The target was the MmcQ protein from Oscillospiraceae.

Target sequence: MTVKEQLFAYAADTYGVEPDYPFSTAPTYAVLRHLSNRKWFALVMDVPRVRLGLDGDSRVDILNIKCDPILSGSLRMEKGYFPAYHMNHEGWLTILLDGTVPVEDIIPLLDMSYELTLKMPKKRRKPKEDSGV

Starting antibody Fv, with VH and VL each numbered sequentially: VH: QVQLQQSGPRLVRPSQTLSLTCAISGDSISSDKYAWSWIRQSPSRGLEWLGRTYPNFPDLNDYAVSVKSRITVNPDTSRNQFTLQLNSVTPEDTALYYCARRGLSKSGVDIWGQGTLVTVSS VL: QSALTQPASVSGSPGQSITISCTGTSSDDERLDYISWYQQHPDKAPKVLLYEVSKRPSGVSSRFSGSKSGNTASLTISGLQAEDQADYHCSSDFPIGPSVFGGGTKLTVL

Predicted starting complex, target first:
């Protein structure tokens, strides 16, 4: 199984979500979204290696996830992590899915993105406690 | 029938903020099928894409390099509209401004607003 | 300066076919995979003719067709008619990321 396939299997098992593909012009771009609020927490793309500053012109899978900016800054110093591709650099991180980063290192980051993008629906205040007898 | 109806000032003074609104009828700004754009046109520069919002994923919002430091495009789901804010305008920002709908799967910019001619002058 | 270059003007006679080019900056310019074409008559908003190089929305005449070769996308108008006299714009409409317009081409029907 590819790294991408392992992450999709993890998402199905852990979050109960399947990837969807909203871009017909880029049919391989996959979105993982919350069932509850429909917000995206991960975007998987295949991109030319040259667009990441890598050698060669073949395509490679990447994962974009929401990430704490301090952690993102630290991780981008390491192999397989990049400034967010086509996304807000301050809040998102790009991870190479070619095996450079072990799946066990990616999973906690995917969990973090899931939690960071999970927001309550518009808040409804619970009624005050009912009157007792 | 989907329509985009623009509103906003036609005259803005240099250094002020240009604010335009695009109201959507016949469609929902929260649709998964579309992103929403601002585009302007001037005789000297032709058509110029300014920015785009994805209401379901605002961190994908993107802006032209030439205006990136001064622009915001914001959806307003409760009013079914989206706005352009362009700060610190100069006479170079004088243009005909369009809001527009961009399809994610089948069509490029397929619905355009009527256009708002904005003049930036003292 | 646009990353997409169009000729400033083209002309043709009724019944002829004409082609308008939209050239990227290099052969590896990904922008050319996402080219859309727009027709704009005077004092009107642009109207989409083609997207994704060659796909035609419902309601657009089959006289408009598109192709790509190397770093150039092309719009072809067959059976040229007087009402085709307009400005024509190419645009790179990435699914995600920045968009850009070409400089525009004025078509004159002689």
């Amino acid at each position: 199984m590819t790294v991408k396939e392992q992450l999709f299997a993890y998402a199905a098992d852990t979050y109960g979500v399947e990837p969807d593909y909203p871009f017909s012009t880029a049919p391989t771009y996959a979105v993982l979204r919350h069932l509850s609020n429909r917000k995206w927490f991960a975007l998987v793309m295949d991109v030319p290696r040259v667009r990441l500053g890598l050698d060669g012109d073949s395509r490679v899978d990447i994962l974009n996830i929401k990430c704490d900016p301090i952690l993102s800054g630290s991780l981008r110093m390491e192999k397989g992590y990049f400034p967010a591709y086509h996304m807000n650099h301050e809040g998102w991180l790009t991870i190479l899915l070619d095996g450079t980063v072990p799946v066990e290192d990616i999973i906690p980051l995917l969990d973090m993105s899931y939690e960071l993008t999970l927001k309550m629906p518009k808040k409804r205040r619970k009624p005050k406690e009912d009157s007792g007898v | 029938q989907v329509q985009l109806q623009q509103s906003g000032p036609r005259l803005v003074r240099p250094s002020q903020t240009l604010s335009l609104t695009c109201a959507i009828s016949g469609d929902s700004i929260s649709s998964d099928k579309y992103a929403w754009s601002w585009i302007r046109q001037s005789p000297s520069r032709g058509l110029e894409w300014l920015g785009r919002t994805y209401p379901n994923f605002p961190d994908l919002n993107d802006y032209a390099v030439s205006v990136k430091s001064r622009i915001t495009v914001n959806p307003d789901t409760s009013r079914n509209q989206f706005t352009l804010q362009l700060n610190s305008v100069t006479p170079e920002d004088t243009a005909l401004y369009y809001c527009a709908r961009r399809g994610l799967s089948k069509s490029g910019v397929d619905i355009w607003g009527q256009g708002t001619l904005v003049t930036v002058s003292s | 300066q646009s990353a997409l270059t169009q000729p400033a003007s083209v002309s043709g006679s009724p019944g002829q076919s004409i082609t308008i080019s939209c050239t990227g900056t290099s052969s590896d310019d990904e922008r050319l995979d996402y080219i859309s074409w727009y027709q704009q008559h005077p004092d009107k908003a642009p109207k989409v003719l083609l997207y994704e190089v060659s796909k035609r929305p419902s309601g657009v005449s089959s006289r408009f067709s598109g192709s790509k070769s190397g770093n150039t996308a092309s719009l072809t108008i067959s059976g040229l008619q007087a009402e085709d006299q307009a400005d024509y714009h190419c645009s790179s409409d990435f699914p995600i990321g920045p968009s850009v317009f070409g400089g525009g081409t004025k078509l004159t029907v002689l």

All structures and binding outcomes below are predictions from a modeled interface, not measurements.

## Step 1: VL 96

The first substitution was I to F at position 96 of VL, in CDR-L3. The starting design, which served as the template, had no reliable placement on the target and thus no assignable contacts. The substitution was predicted to be deleterious and was dropped. The variant could not be placed either, leaving the cost of the aromatic ring unexplained.

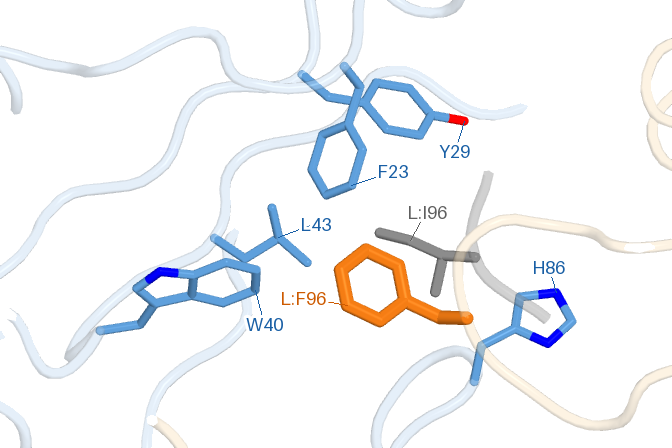
I to F at VL position 96, with the old side chain gray, the new one orange, and target F23, Y29, W40, L43 and H86 blue. Throughout, dashed lines are the polar contacts of just the one model drawn; the text goes by what most predictions agree on, which may be fewer bonds.

## Step 2: VH 106, VL 30 and 96

K to Q at VH position 106 was combined with E to Y at VL position 30 and I to T at VL position 96, all at sites without defined contacts. The set was predicted to be deleterious. Its binding mode remained uncertain, and the template was kept.

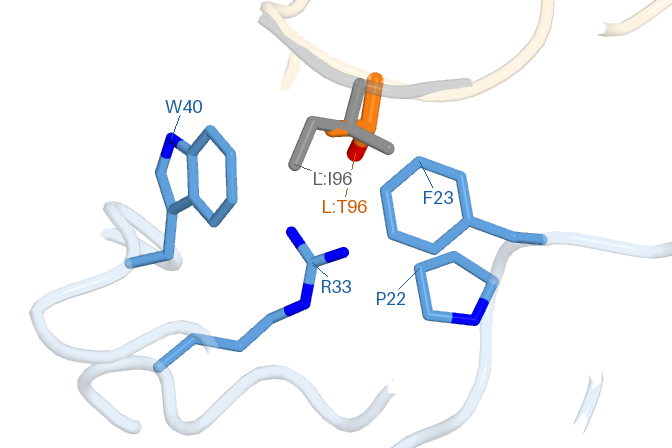
I to T at VL position 96 near target P22, F23, R33 and W40, with the old binder overlaid on the new pose.

## Step 3: VH 57 and 59, VL 52

Three residues with unknown partners changed charge: F to E at VH position 57, D to R at VH position 59 and E to R at VL position 52. Predicted to be deleterious, the combination was discarded. No dependable complex emerged to show why.

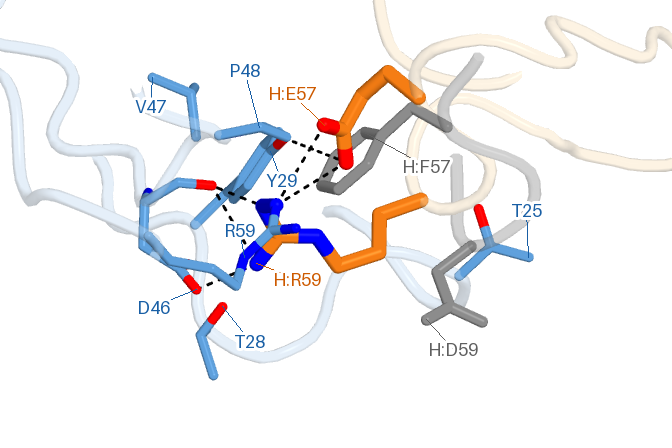
F to E at VH position 57 and D to R at 59 near target Y29, D46 and R59, with the old binder overlaid on the new pose.

## Step 4: VH 104

L to M at VH position 104 exchanged a branched CDR-H3 side chain, its contacts unresolved, for a more flexible one. This was predicted to be deleterious and was not retained. The placement again was too uncertain to interpret.

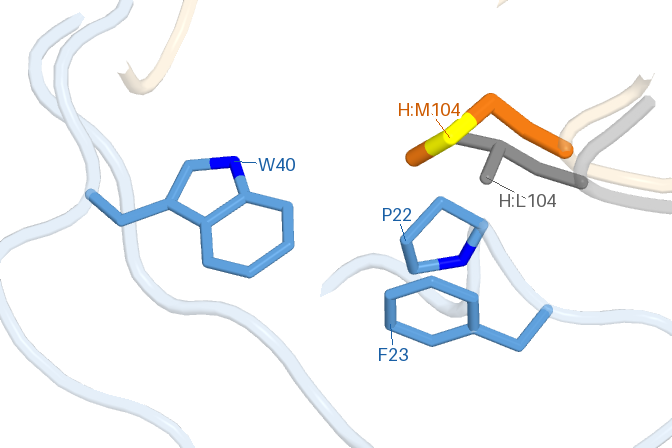
L to M at VH position 104, with target P22, F23 and W40.

## Step 5: VH 58 and 105

P to G at position 58 and S to D at position 105 altered CDR-H2 and CDR-H3 of VH, where neither original residue had established contacts. The pair was predicted to be beneficial and became the template.

The Fv now adopted a credible pose. VH D105 hydrogen-bonded with target S24 through backbone and side-chain atoms, while VH G58 grazed target K39, W40 and T117. Aspartate may have anchored one loop, or glycine relaxed the other; their contributions were not separated.

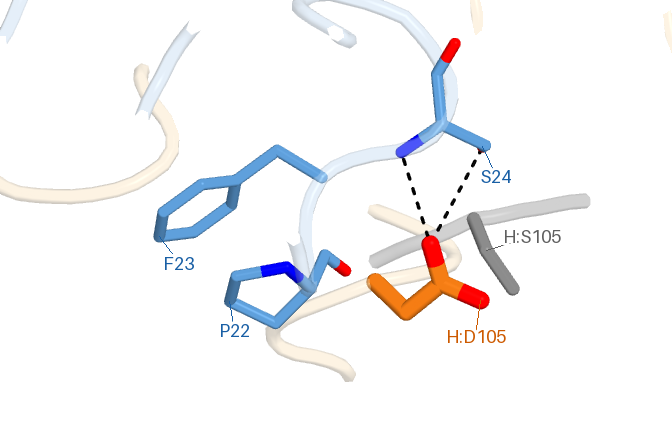
S to D at VH position 105, with target P22, F23 and S24.

## Step 6: VH 60

L to D at VH position 60 replaced a CDR-H2 leucine that rested against target M87. The substitution was predicted to be beneficial and was carried forward.

VH D60 formed a salt bridge with target K66, hydrogen-bonded to W92 and lay against H89, suggesting that a carboxylate suited these polar neighbors better than a hydrocarbon. Elsewhere, VH K68 gained a hydrogen bond to the target N88 backbone, and VL R31 and F94 met target H86 and Y29, respectively. VL I96 and P98 lost their packing against target L43 and H86.

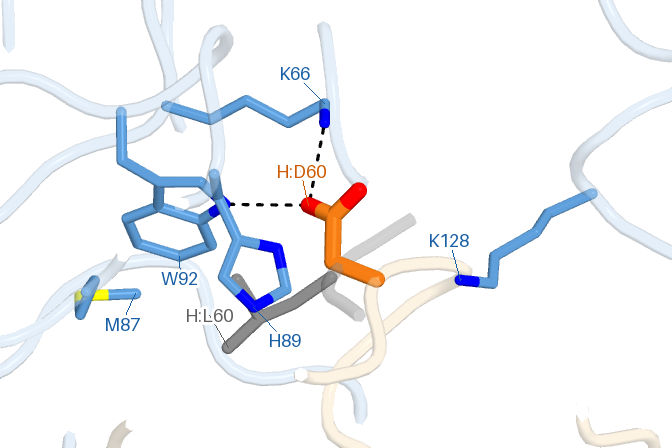
L to D at VH position 60, with target K66, M87, H89 and W92.

## Step 7: VH 56 and 104

This step paired N to D at position 56 with L to F at position 104, both in VH. N56 had leaned on target R38 and shared a backbone hydrogen bond with target W40, while L104 had touched target F23. The pair was predicted to be strongly deleterious and was rejected. The defined pose disappeared, possibly because of the added charge, the larger ring or both.

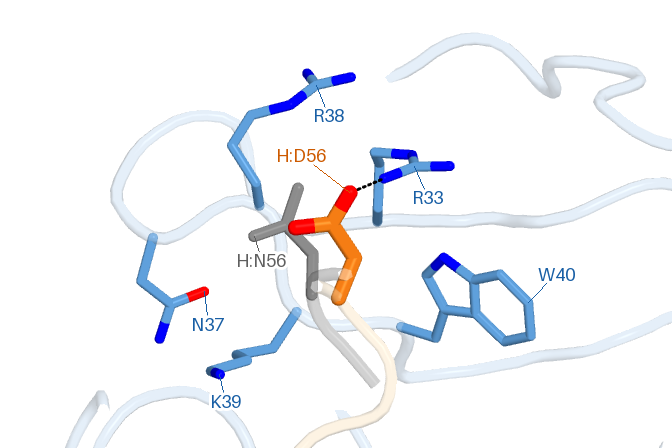
N to D at VH position 56, with target R33, R38, K39 and W40.

## Step 8: VH 56

N to A at VH position 56 shortened the side chain lying against target R38. It was predicted to be deleterious, so the template stood. The variant had no reliable placement, suggesting that asparagine helped seat CDR-H2 in this template.

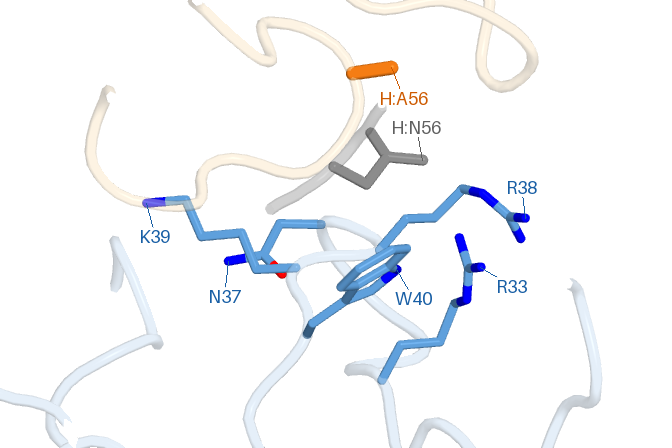
N to A at VH position 56, with target N37, R38, K39 and W40.

## Step 9: VL 29 and 30

CDR-L1 received D to E at position 29 and E to H at position 30. VL D29 had brushed R51, in a target helix, while VL E30 had packed against that arginine and hydrogen-bonded to target Y85. Together the substitutions were predicted to be deleterious, and neither was kept.

VL E29 made no lasting contact, whereas VL H30 lay against target R51, Y85 and H86. The pose shifted, costing VH N56 its backbone bond with target W40 and VH D60 its contacts with target H89 and W92. Those losses probably outweighed the local packing.

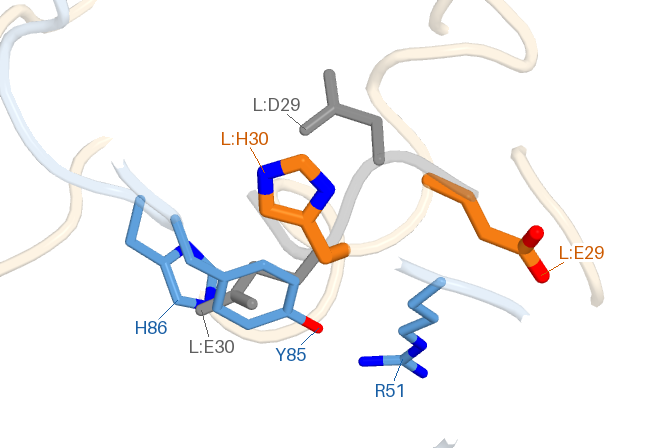
D to E at VL position 29 and E to H at 30 near target R51, Y85 and H86, with the old binder overlaid on the new pose.

## Step 10: VH 32 and 105, VL 30

D to G at VH positions 32 and 105 accompanied E to D at VL position 30. VH D32 had formed salt bridges with target R33 and R38, VH D105 had engaged target S24, and VL E30 had contacted target R51 and Y85. The set was predicted to be strongly deleterious and was abandoned. No trustworthy pose remained. Removing two anchoring carboxylates was a plausible cause, although the shorter VL side chain could also have contributed.

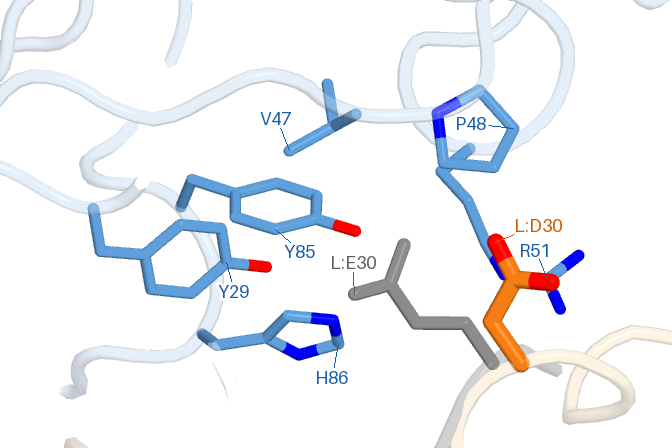
E to D at VL position 30 near target R51, Y85 and H86, with the variant overlaid on the earlier design's pose.

## Step 11: VH 103

G to L at VH position 103 added a side chain at a CDR-H3 site with no persistent target contact. Predicted to be beneficial, it entered the template.

The leucine made no stable contact either, but hydrogen bonds appeared between the VH P55 backbone and target K39, between VH N56 and the target R38 backbone, and between the backbones of VH D105 and target S24. The effect was probably indirect, perhaps through reduced loop flexibility.

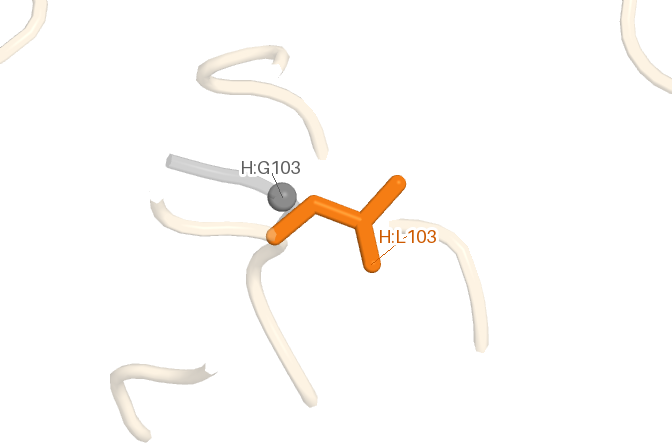
G to L at VH position 103, with no target residue near enough to draw.

## Step 12: VH 55

P to V at VH position 55 changed a residue whose backbone hydrogen-bonded to target K39. The substitution was predicted to be deleterious, and proline stayed. Valine preserved that bond, but neighboring VH N56 lost its bond to the target R38 backbone. The proline ring may have held the loop in a favorable shape.

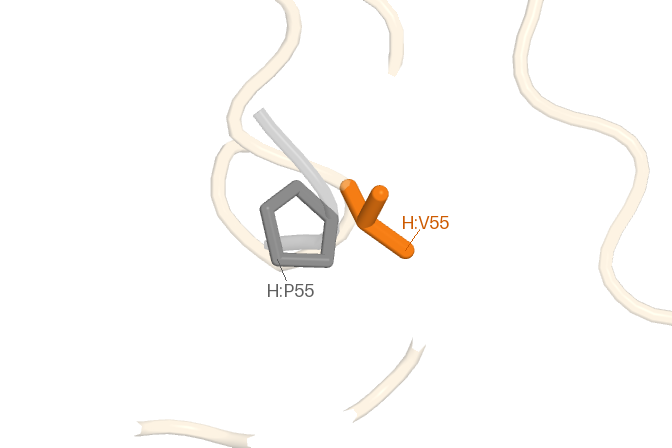
P to V at VH position 55, with no target residue within drawing range.

## Step 13: VH 56

N to A at VH position 56 was tried on the updated template, where asparagine hydrogen-bonded to the target R38 backbone in addition to its earlier contacts with R38 and W40. Here it was predicted to be strongly deleterious and was dropped. The Fv could no longer be placed reliably. Loss of the amide's additional bond might explain the larger penalty than in step 8.

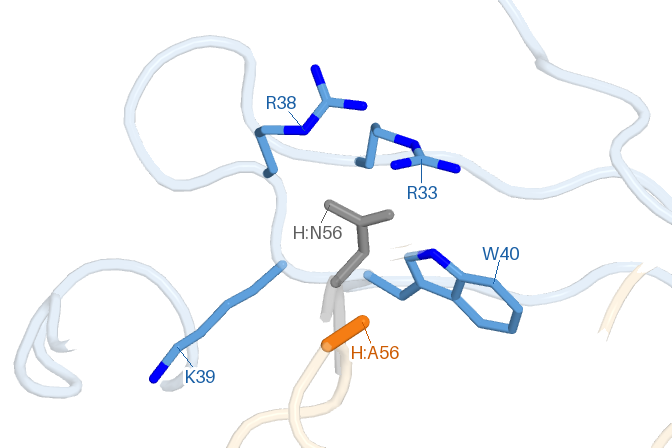
N to A at VH position 56, with target R33, R38, K39 and W40.

## Step 14: VL 29, 30 and 97

VL received D to N at position 29, E to N at position 30 and G to A at position 97. D29 and G97 had lightly touched target R51 and H86, respectively, while E30 had rested on target R51 and hydrogen-bonded to Y85 and H86. The combination was predicted to be strongly deleterious, leaving the template unchanged.

VL N29 still grazed target R51, VL N30 hydrogen-bonded to target R51 and Y85, and VL A97 and I96 met target H86 and L43, respectively. However, the Fv moved, breaking the bonds from VH D32, P55 and N56 to target R33, K39 and R38. As in step 9, VL contacts apparently came at the expense of VH anchoring.

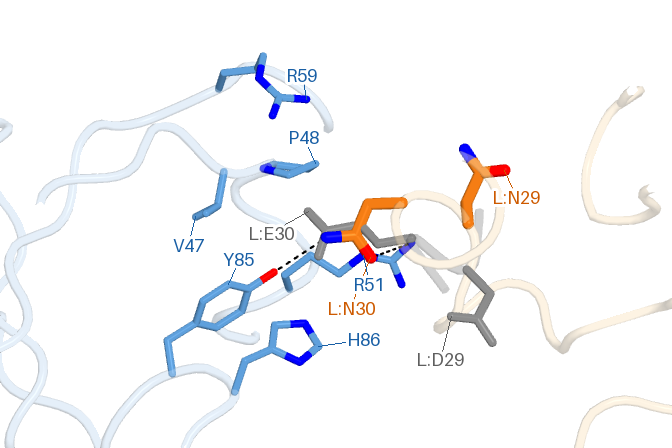
D to N at VL position 29 and E to N at 30, with target R51, R59, Y85 and H86.

## Step 15: VH 56 and 57, VL 31

N to A at VH position 56 was combined with F to L at VH position 57 and R to L at VL position 31. VH N56 had engaged target R38 and W40, VH F57 had sat against target W40, M87 and W92, and VL R31 by then had no consistent partner. This set was predicted to be strongly beneficial and was adopted.

VH A56 gave up target R38 but kept the backbone bond with W40 and packed against that tryptophan. VH L57 retained the phenylalanine's partners, and VL L31 made no lasting contact. VL E30 lost its hydrogen bond to target H86, and VL I96 its contact with target M87. Because alanine alone had twice been unfavorable, the gain appeared to require one or both accompanying substitutions. A smaller residue at VH 57 may have let the loop settle against target W40, but no variant isolated this.

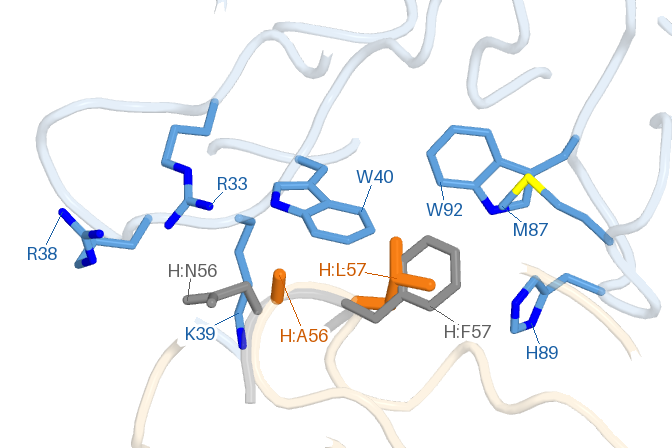
N to A at VH position 56 and F to L at 57, with target R38, W40, M87 and W92.

## Final design and target preferences

The step 15 design was the best overall, with a confidently modeled interface and far better predicted binding than the start. It carried the new residues A56, L57, G58, D60, L103 and D105 in VH and L31 in VL.

Final sequence: VH: QVQLQQSGPRLVRPSQTLSLTCAISGDSISSDKYAWSWIRQSPSRGLEWLGRTYPALGDDNDYAVSVKSRITVNPDTSRNQFTLQLNSVTPEDTALYYCARRLLDKSGVDIWGQGTLVTVSS VL: QSALTQPASVSGSPGQSITISCTGTSSDDELLDYISWYQQHPDKAPKVLLYEVSKRPSGVSSRFSGSKSGNTASLTISGLQAEDQADYHCSSDFPIGPSVFGGGTKLTVL

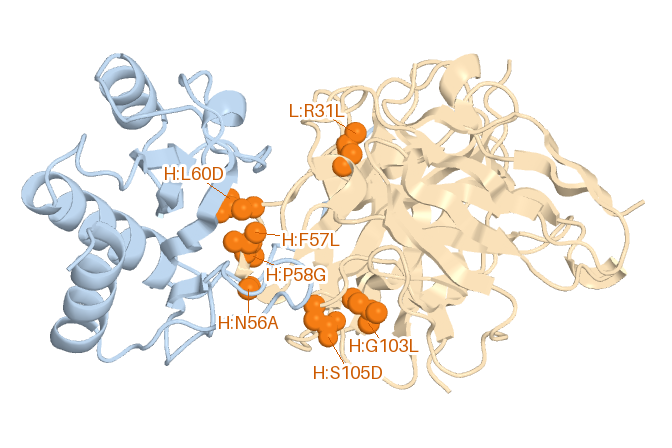
The whole final complex, with the target pale blue, the binder pale orange and side chains differing from the start as orange spheres.

The predictions favored hydrophobic packing supported by acidic anchors. VH A56, L57 and L104 and VL I96 gathered around W40, on a target strand, with L57 also reaching target M87 and W92, and L104 target F23. VL P95 covered target F23, A26 and Y29, while VL F94 and P98 met target H86. Carboxylates matched the target's basic residues: VH D32 with R33 and R38, VH D60 with K66, and VL E30 with R59. The target loop at S24 and T25 took hydrogen bonds from the VH D105 backbone and from polar VH S107 and VL E52.

Loop shape also seemed to matter, with proline preferred to valine at VH 55 and leucine to glycine at VH 103. The predictions disfavored alanine at VH 56 without its accompanying substitutions, a combination that stripped the acids at VH 32 and 105, and every set that replaced VL E30, including those that gained VL contacts while displacing VH from its anchors.